Interviewer: The surface this nanobody covers is a mostly helical, largely hydrophobic patch with some polar and charged side chains. It belongs to a clathrin/coatomer adaptor adaptin-like N-terminal domain-containing protein from candidate bacterial phyla.

The target sequence is: MDTIKECFEMILQGRMDDSRRAARLVRKLVYCSGVKGKYEDIQNLVKDAPEVYNKISEDWRRENFVVVVSVVYFLHDREAEPDFLFPWFFQLLQHPNGVIRYATVRMLSHELGPLSVYNRIPGFKTDGLTIFKTETS

The starting nanobody is: QVQLQESGGGLVQAGGSLRLSCVASGRTISTDLMVWFRQAPGKERKFVAAILGGNTFYAESVKGRFTISRDNAKNTVHLQMNSLKPEDTAVYYCHSLDLEYPEGYWGKGTQVTVSS

Computed backbone of the complex, before any changes:
Amino acid sequence: MDTIKECFEMILQGRMDDSRRAARLVRKLVYCSGVKGKYEDIQNLVKDAPEVYNKISEDWRRENFVVVVSVVYFLHDREAEPDFLFPWFFQLLQHPNGVIRYATVRMLSHELGPLSVYNRIPGFKTDGLTIFKTETS
Amino acid sequence: QVQLQESGGGLVQAGGSLRLSCVASGRTISTDLMVWFRQAPGKERKFVAAILGGNTFYAESVKGRFTISRDNAKNTVHLQMNSLKPEDTAVYYCHSLDLEYPEGYWGKGTQVTVSS
Repeated sequence: MDTIKECFEMILQGRMDDSRRAARLVRKLVYCSGVKGKYEDIQNLVKDAPEVYNKISEDWRRENFVVVVSVVYFLHDREAEPDFLFPWFFQLLQHPNGVIRYATVRMLSHELGPLSVYNRIPGFKTDGLTIFKTETS
Repeated sequence: QVQLQESGGGLVQAGGSLRLSCVASGRTISTDLMVWFRQAPGKERKFVAAILGGNTFYAESVKGRFTISRDNAKNTVHLQMNSLKPEDTAVYYCHSLDLEYPEGYWGKGTQVTVSS
């Protein structure tokens, strides 16, 4: 397995141990300069993610999928029309597992780009117009 | 204790309007992600509208008909629902999320019934 696409096929279809091994391999591929990138594969993965997520029946696989998508999320170009992602993000932000909510905040922050410059997650607070304002007033 | 209380639901004819309110106590919601969800009988809970800072977000099915707003002085979020359709019939829930600690709080819901 040497492509992100092949790893995601195992993530979606493999047994739990194989799916988690594939998820670990995605992290290695992302952090090595040798991602033999199907950059288009990552763009398509992001565009398809809400639909793919909804087709997964096992809770552990849904969670594993979201976490791994969030790991590769910074590699895609920010969507020019991201409206199709926000319903999925807001559904995920109600998830009982905090790991999923955190992963979703990362993806949301990537798509909000101009907002992440001005209103970042609290560790990157700026004087801005959106969600991550310093509570000084 | 953080508490969210929805109000403003009821029975209305198609084409009518309702204004929902969600009053928060126990925390200030001005920097929270505030979301309205709705749940029809036998269906999963679905995103309707969200407000975060100065940004608003809407499900495609409600764009142009619903408007979310926040009154920070009253610690309240509103959902103005216009041109209501029978498919808008659901229990509407208010949800508050602190993005620094993404822990969510739910209201008890308010019933909206749109008759044809």

How do they meet?

Designer: The structures and binding effects are computed, so however reasonable they look, none is a measurement. Binder L33, F37, F47, A50 and F57 gather around target F90. In the binder's framework, R45 and F47 make backbone hydrogen bonds with target Q91, and K63 pairs with target D83. This design is our first baseline.

Interviewer: What does T31D+F57A do to the binder?

Designer: It is strongly disfavored by the calculation. T31 in CDR1 has no stable partner, but F57 in CDR2 lies against target F86, F90 and L112. The variant cannot be placed reliably, plausibly because alanine leaves that hydrophobic patch uncovered.

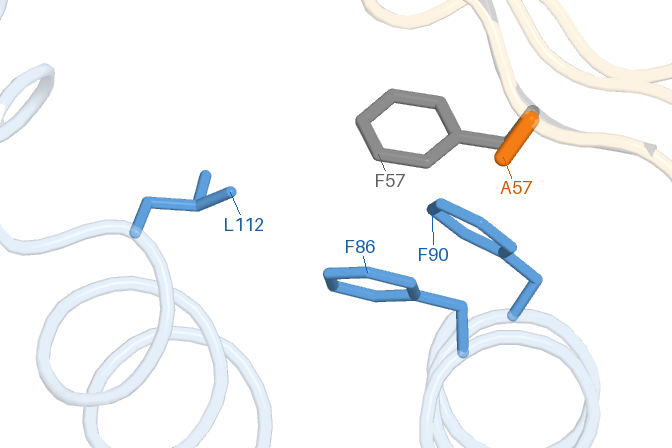
F57A beside target F86, F90 and L112, with the old side chain gray, the new one orange and target residues blue. Throughout, dashed lines are the polar contacts of just the one model drawn; the discussion ignores those that don't recur across predictions.

Interviewer: And F57A+L99I?

Designer: The calculation strongly disfavors this too. L99 in CDR3 only grazes target V105, and isoleucine keeps its size while moving the branch point. The ring at 57 is again missing, and no dependable binding arrangement emerges.

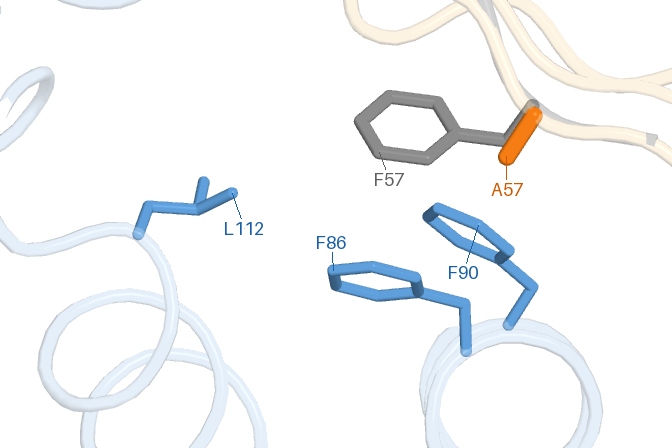
F57A overlaid on the baseline pose, with target F86, F90 and L112.

Interviewer: What about L52Y+F57A+L99P?

Designer: It is heavily disfavored. L52 in CDR2 has no lasting contact, and tyrosine there evidently cannot make up for the other edits, which remove a ring and constrain the CDR3 backbone. The binder's position is uncertain.

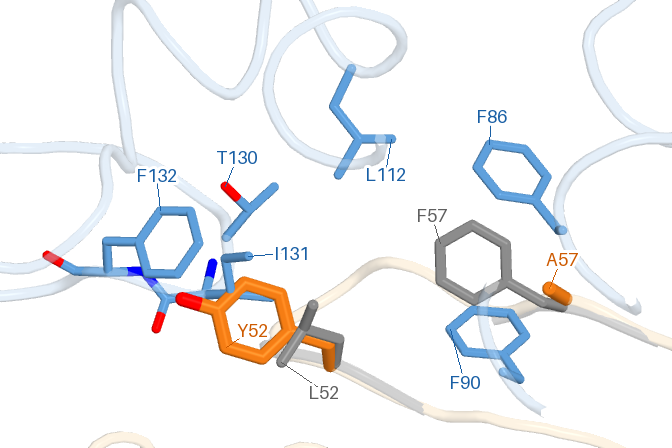
F57A and L52Y on the baseline pose, with target residues including F86, F90, L112 and F132.

Interviewer: How does A50L+L99F fare?

Designer: The calculation disfavors it by a wide margin. A50 in CDR2 sits against target F90, where leucine may be too bulky. But 99 grows too, and without a trustworthy complex I cannot separate the edits.

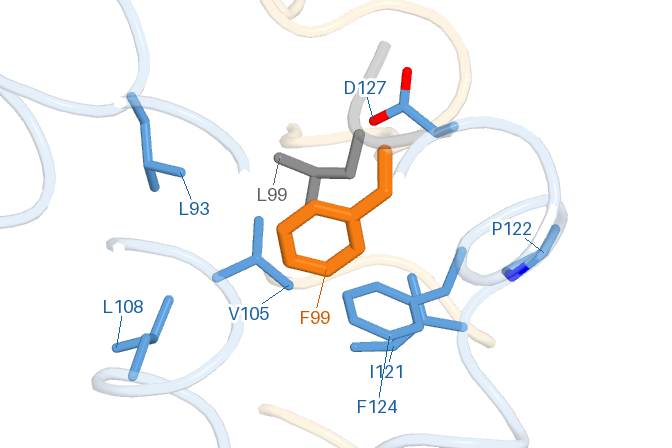
L99F with target residues including L93, V105 and L108.

Interviewer: What happens with F57A+P102G?

Designer: It is strongly disfavored. Binder P102 in CDR3 rests against target R101 and makes a backbone hydrogen bond with it. Glycine may loosen that loop, and the variant finds no clear placement. Every F57A variant fares similarly, which implicates the lost ring without isolating it.

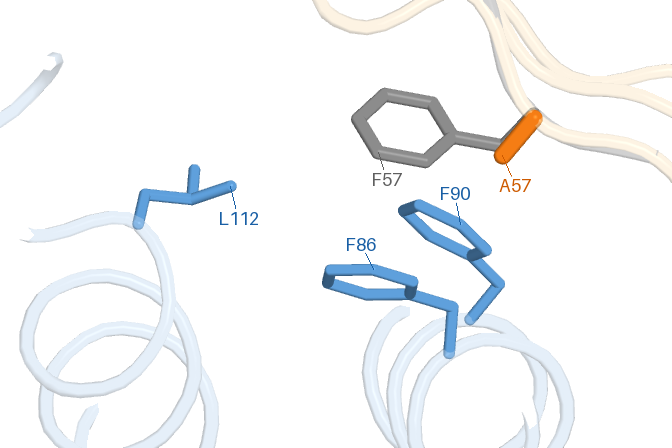
F57A superimposed on the baseline pose near target F86, F90 and L112.

Interviewer: And G53L+L99F?

Designer: This variant is favored by the calculation and becomes the baseline. Where L99 only brushes target V105, F99 lies against target L108 and L112, a hydrophobic surface suited to a ring. Position 53 in CDR2 goes from no steady contact to skimming target L115.

The binder shifts, bringing its L52 to target L112 and its E103 into a salt bridge with target R101, while giving up its K63 salt bridge and P102 hydrogen bond. Since L99F is tolerated here, A50L looks the likelier problem earlier.

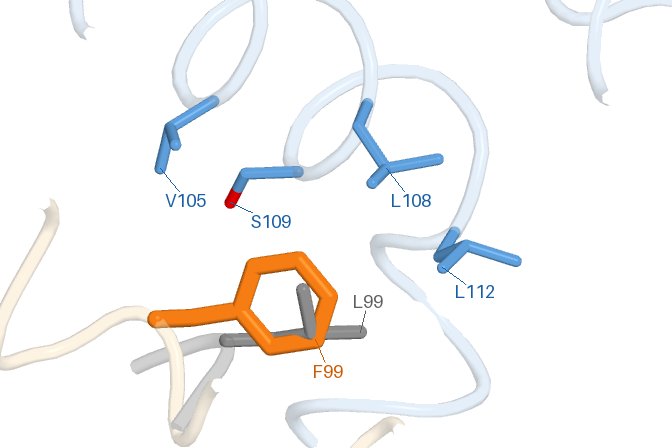
L99F in the new pose, with target V105, L108, S109 and L112.

Interviewer: From there, what does L33Q+L97R do?

Designer: The calculation strongly disfavors it. L33 in CDR1 contacts target F90, and L97 in CDR3 contacts target L93 and V105. No reliable complex results, perhaps because burying an amide and a charge against these nonpolar groups is costly.

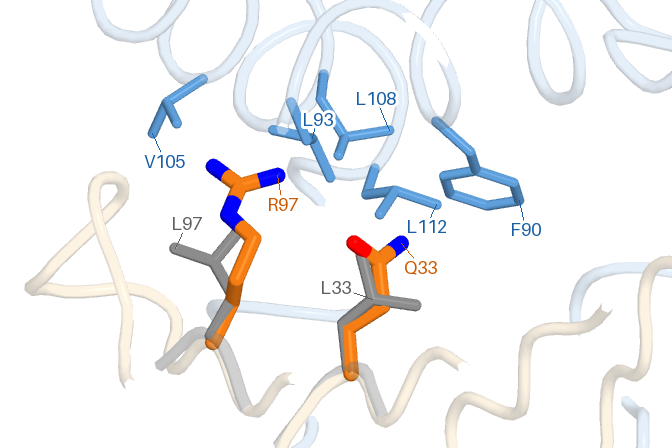
L97R and L33Q on the baseline pose, with target residues including F90, L93 and V105.

Interviewer: What about F57H+F99L?

Designer: It is sharply disfavored. Binder F57 covers target F86 and F90, and binder F99 covers target L108 and L112. Histidine is more polar and leucine smaller, so both patches may suffer, though the new placement is too uncertain to read.

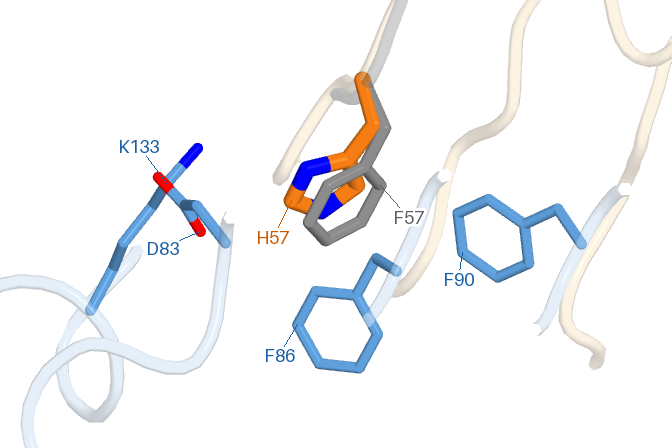
F57H on the baseline pose, with target D83, F86, F90 and K133.

Interviewer: How about N55K+F57Y+F99L?

Designer: The calculation disfavors it, though less severely. In CDR2, the previously unengaged position 55 gains salt bridges to target E81 and D83, and Y57 keeps the ring's contacts. L99 meets target L108, S109, L112 and G113, with a backbone hydrogen bond to that serine. However, the binder shifts, parting its P102 from target Y102 and its E103 from target R101. Those losses may outweigh the gains.

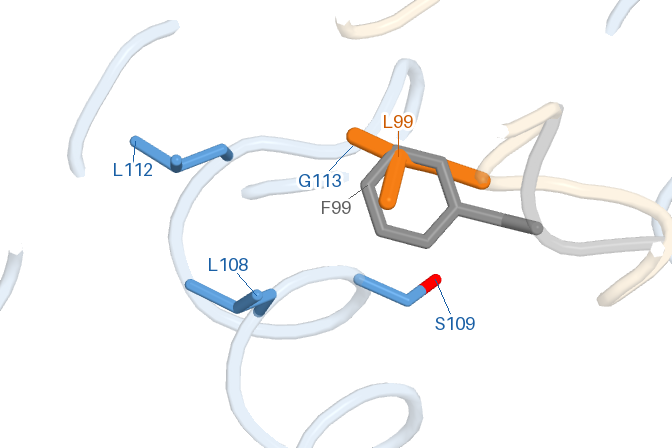
F99L in the new pose, with target L108, S109, L112 and G113.

Interviewer: And L52P+N55K+F57Y?

Designer: The calculation favors it, so all three edits enter the baseline. P52 keeps leucine's contact with target L112. K55 gains a salt bridge to target D83, and Y57 hydrogen-bonds to the same aspartate while still covering target F86 and F90. Tyrosine seems suited to this border between aromatic and acidic surface. Binder F99 also extends to target G113 and P114, so no single edit can take the credit.

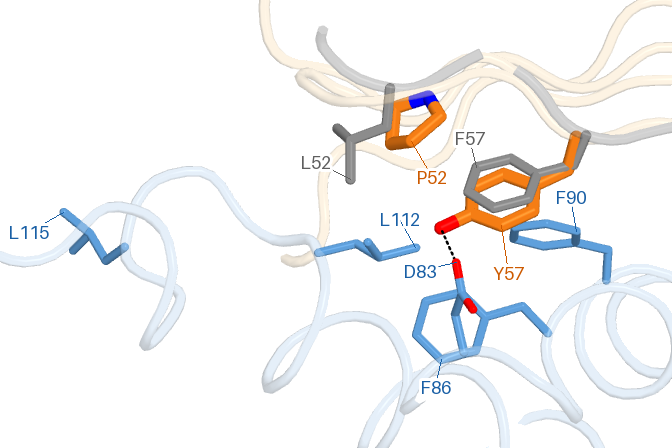
F57Y and L52P with target D83, F86, F90, L112 and L115.

Interviewer: What comes of K55E+F99S?

Designer: It is strongly disfavored. E55 loses the salt bridge to target D83, as expected of like charges. S99 trades the ring's broad contact, between target L108 and P114, for a hydrogen bond to the backbone of target S116. The binder moves, and its Y57 hydrogen bond goes too.

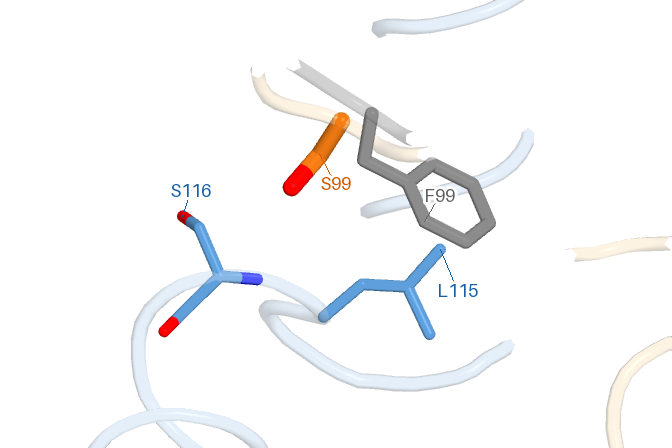
F99S in the new pose, with target L115 and S116.

Interviewer: And L33F+F99M?

Designer: This pair is heavily disfavored by the calculation. Binder residue 33 leaves target F90 for L108, S109, L112 and G113, surface that binder F99 covers in the baseline, while M99 retains only target S109. Binder F37 also loses target F90, and binder Y57 its hydrogen bond. The larger ring may disturb the cluster it belongs to.

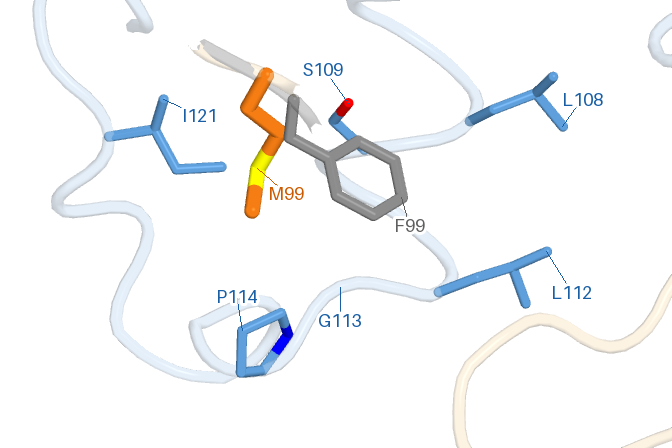
F99M with target residues including L108, S109, L112 and G113.

Interviewer: What does F99L+E100K do?

Designer: It is favored, and both edits are carried into the baseline. L99 keeps target S109, L112 and G113 but releases L108 and P114. K100 in CDR3 reaches target L129, presumably through its hydrocarbon stem, where glutamate has no stable partner. Binder P102 moves from target Y102 to V105, and binder E103 loses its salt bridge. Since F99L also appears in disfavored variants, its effect may depend on its company, or E100K may supply the gain.

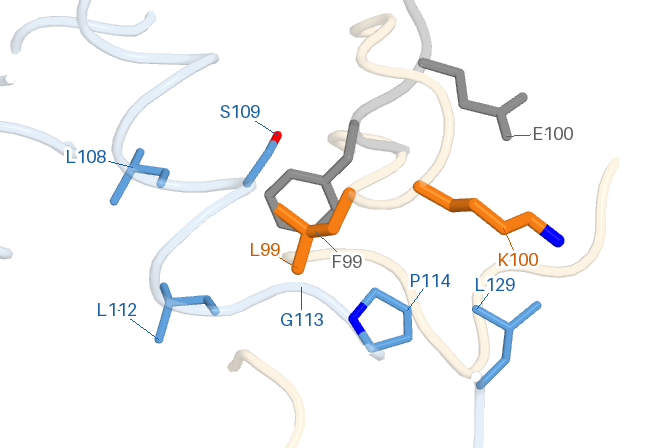
F99L and E100K in the new pose, with target residues including S109, L112, G113 and L129.

Interviewer: How does L33N+L53K fare?

Designer: The calculation disfavors it strongly. N33 lets go of target F90, and position 53 swaps a faint touch on target N119 for one on L112. In the shifted complex, binder L99 loses target L112 and G113. A short polar side chain probably makes a poor neighbor for the target's aromatic ring.

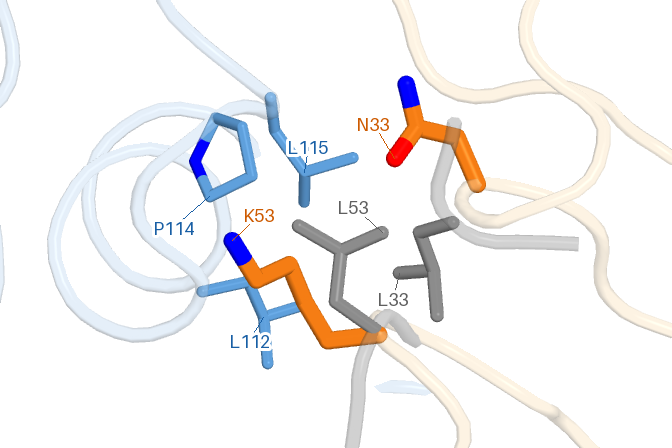
L53K and L33N in the new pose, with target L112, P114 and L115.

Interviewer: What about Y57L+L97F+D98S?

Designer: It is disfavored by a large margin. Leucine lacks the ring and hydroxyl that binder Y57 offers target F86, F90 and D83. L97F adds bulk beside target V105, while binder D98 only skims target S109. The variant has no credible placement, so the cause stays unresolved.

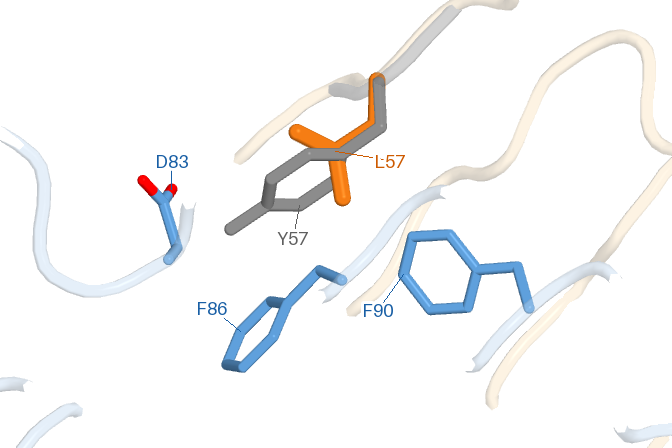
Y57L on the baseline pose, with target D83, F86 and F90.

Interviewer: And L33Y+P52K+P102Q?

Designer: The calculation disfavors it, though not drastically. Y33 keeps target F90 and adds F86 and L108, and Q102 keeps target V105 and adds F124. But K52 loses target L112, and a shift pulls binder Y57 off target D83. The extra contact apparently does not repay those losses.

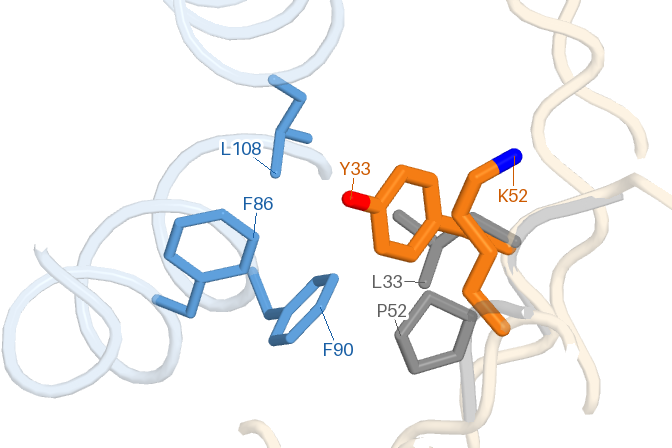
L33Y and P52K in the new pose, with target F86, F90 and L108.

Interviewer: What happens with K55G+P102G?

Designer: It is strongly disfavored. G55 cannot form the salt bridge to target D83, and G102 hardly reaches target V105, which proline rests against. The binder repositions, losing its framework hydrogen bonds to target Q91. Glycine may also make both loops too flexible.

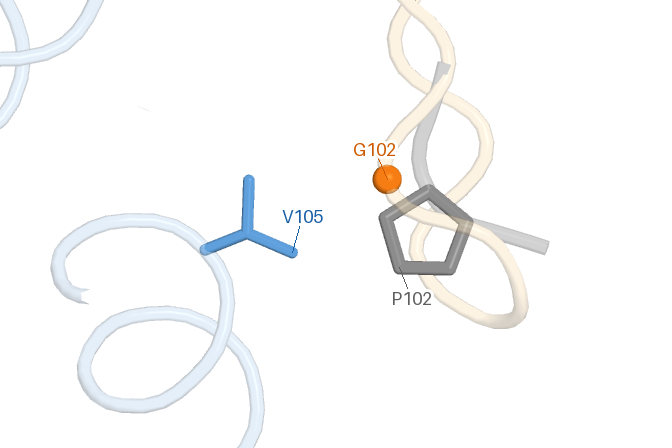
P102G in the new pose, with target V105.

Interviewer: And V35M+K55H+L97R?

Designer: The calculation heavily disfavors it. V35 in CDR1 just reaches target L93, and methionine may crowd that space. Mostly neutral histidine is a doubtful partner for target D83, and arginine puts charge where leucine meets target V105. These are inferences, since no convincing complex emerges.

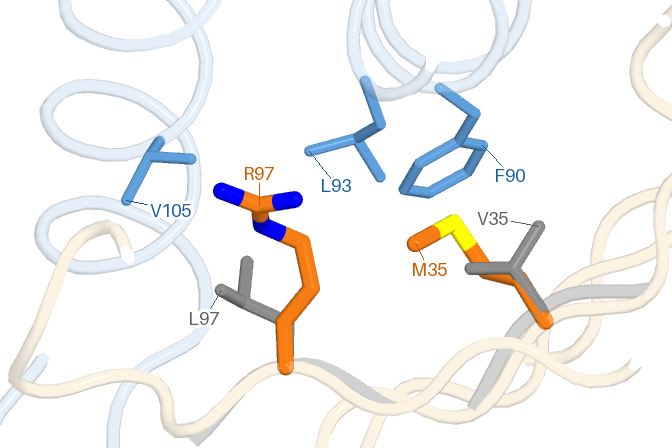
L97R and V35M on the baseline pose, with target F90, L93 and V105.

Interviewer: Which design comes out best overall?

Designer: The one carrying L52P+G53L+N55K+F57Y+E100K, with position 99 back at leucine. The calculation strongly favors it over the start, and its interface is predicted with confidence.

Its sequence is: QVQLQESGGGLVQAGGSLRLSCVASGRTISTDLMVWFRQAPGKERKFVAAIPLGKTYYAESVKGRFTISRDNAKNTVHLQMNSLKPEDTAVYYCHSLDLKYPEGYWGKGTQVTVSS

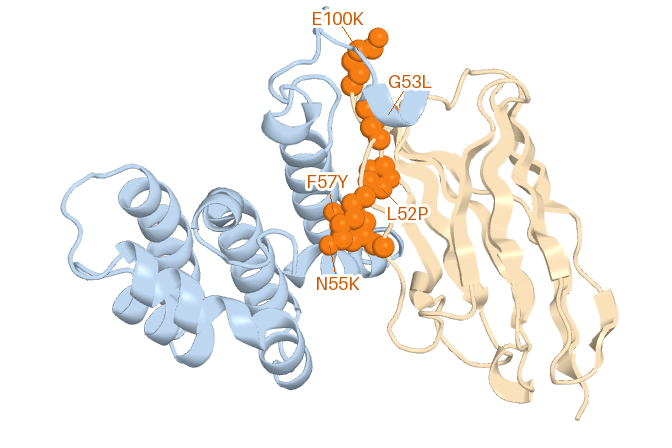
The whole final complex, with the target pale blue, the binder pale orange and side chains that differ from the start as orange spheres.

Interviewer: So what does this target want from a binder?

Designer: The predictions favor a hydrophobic cradle for target F90, made of binder L33, F37, F47, a small A50 and an aromatic 57. Tyrosine there also reaches target D83, alongside lysine at 55. Binder R45, F47 and W106 hold the edge at target Q91 and Q94.

Further along, they favor nonpolar contact: binder P52 and leucine or phenylalanine at 99 against target L112, binder L97 and P102 against target V105, and binder K100 against target L129.

Because the edits come in groups, rules for single positions remain inferences. Still, the predictions argue against alanine, leucine or histidine at binder 57, polar or aromatic replacements at 33, bulk at 50, arginine at 97, glycine at 102 and losing the positive charge at 55. They favor new contacts that leave the grip around target F90 and D83 intact.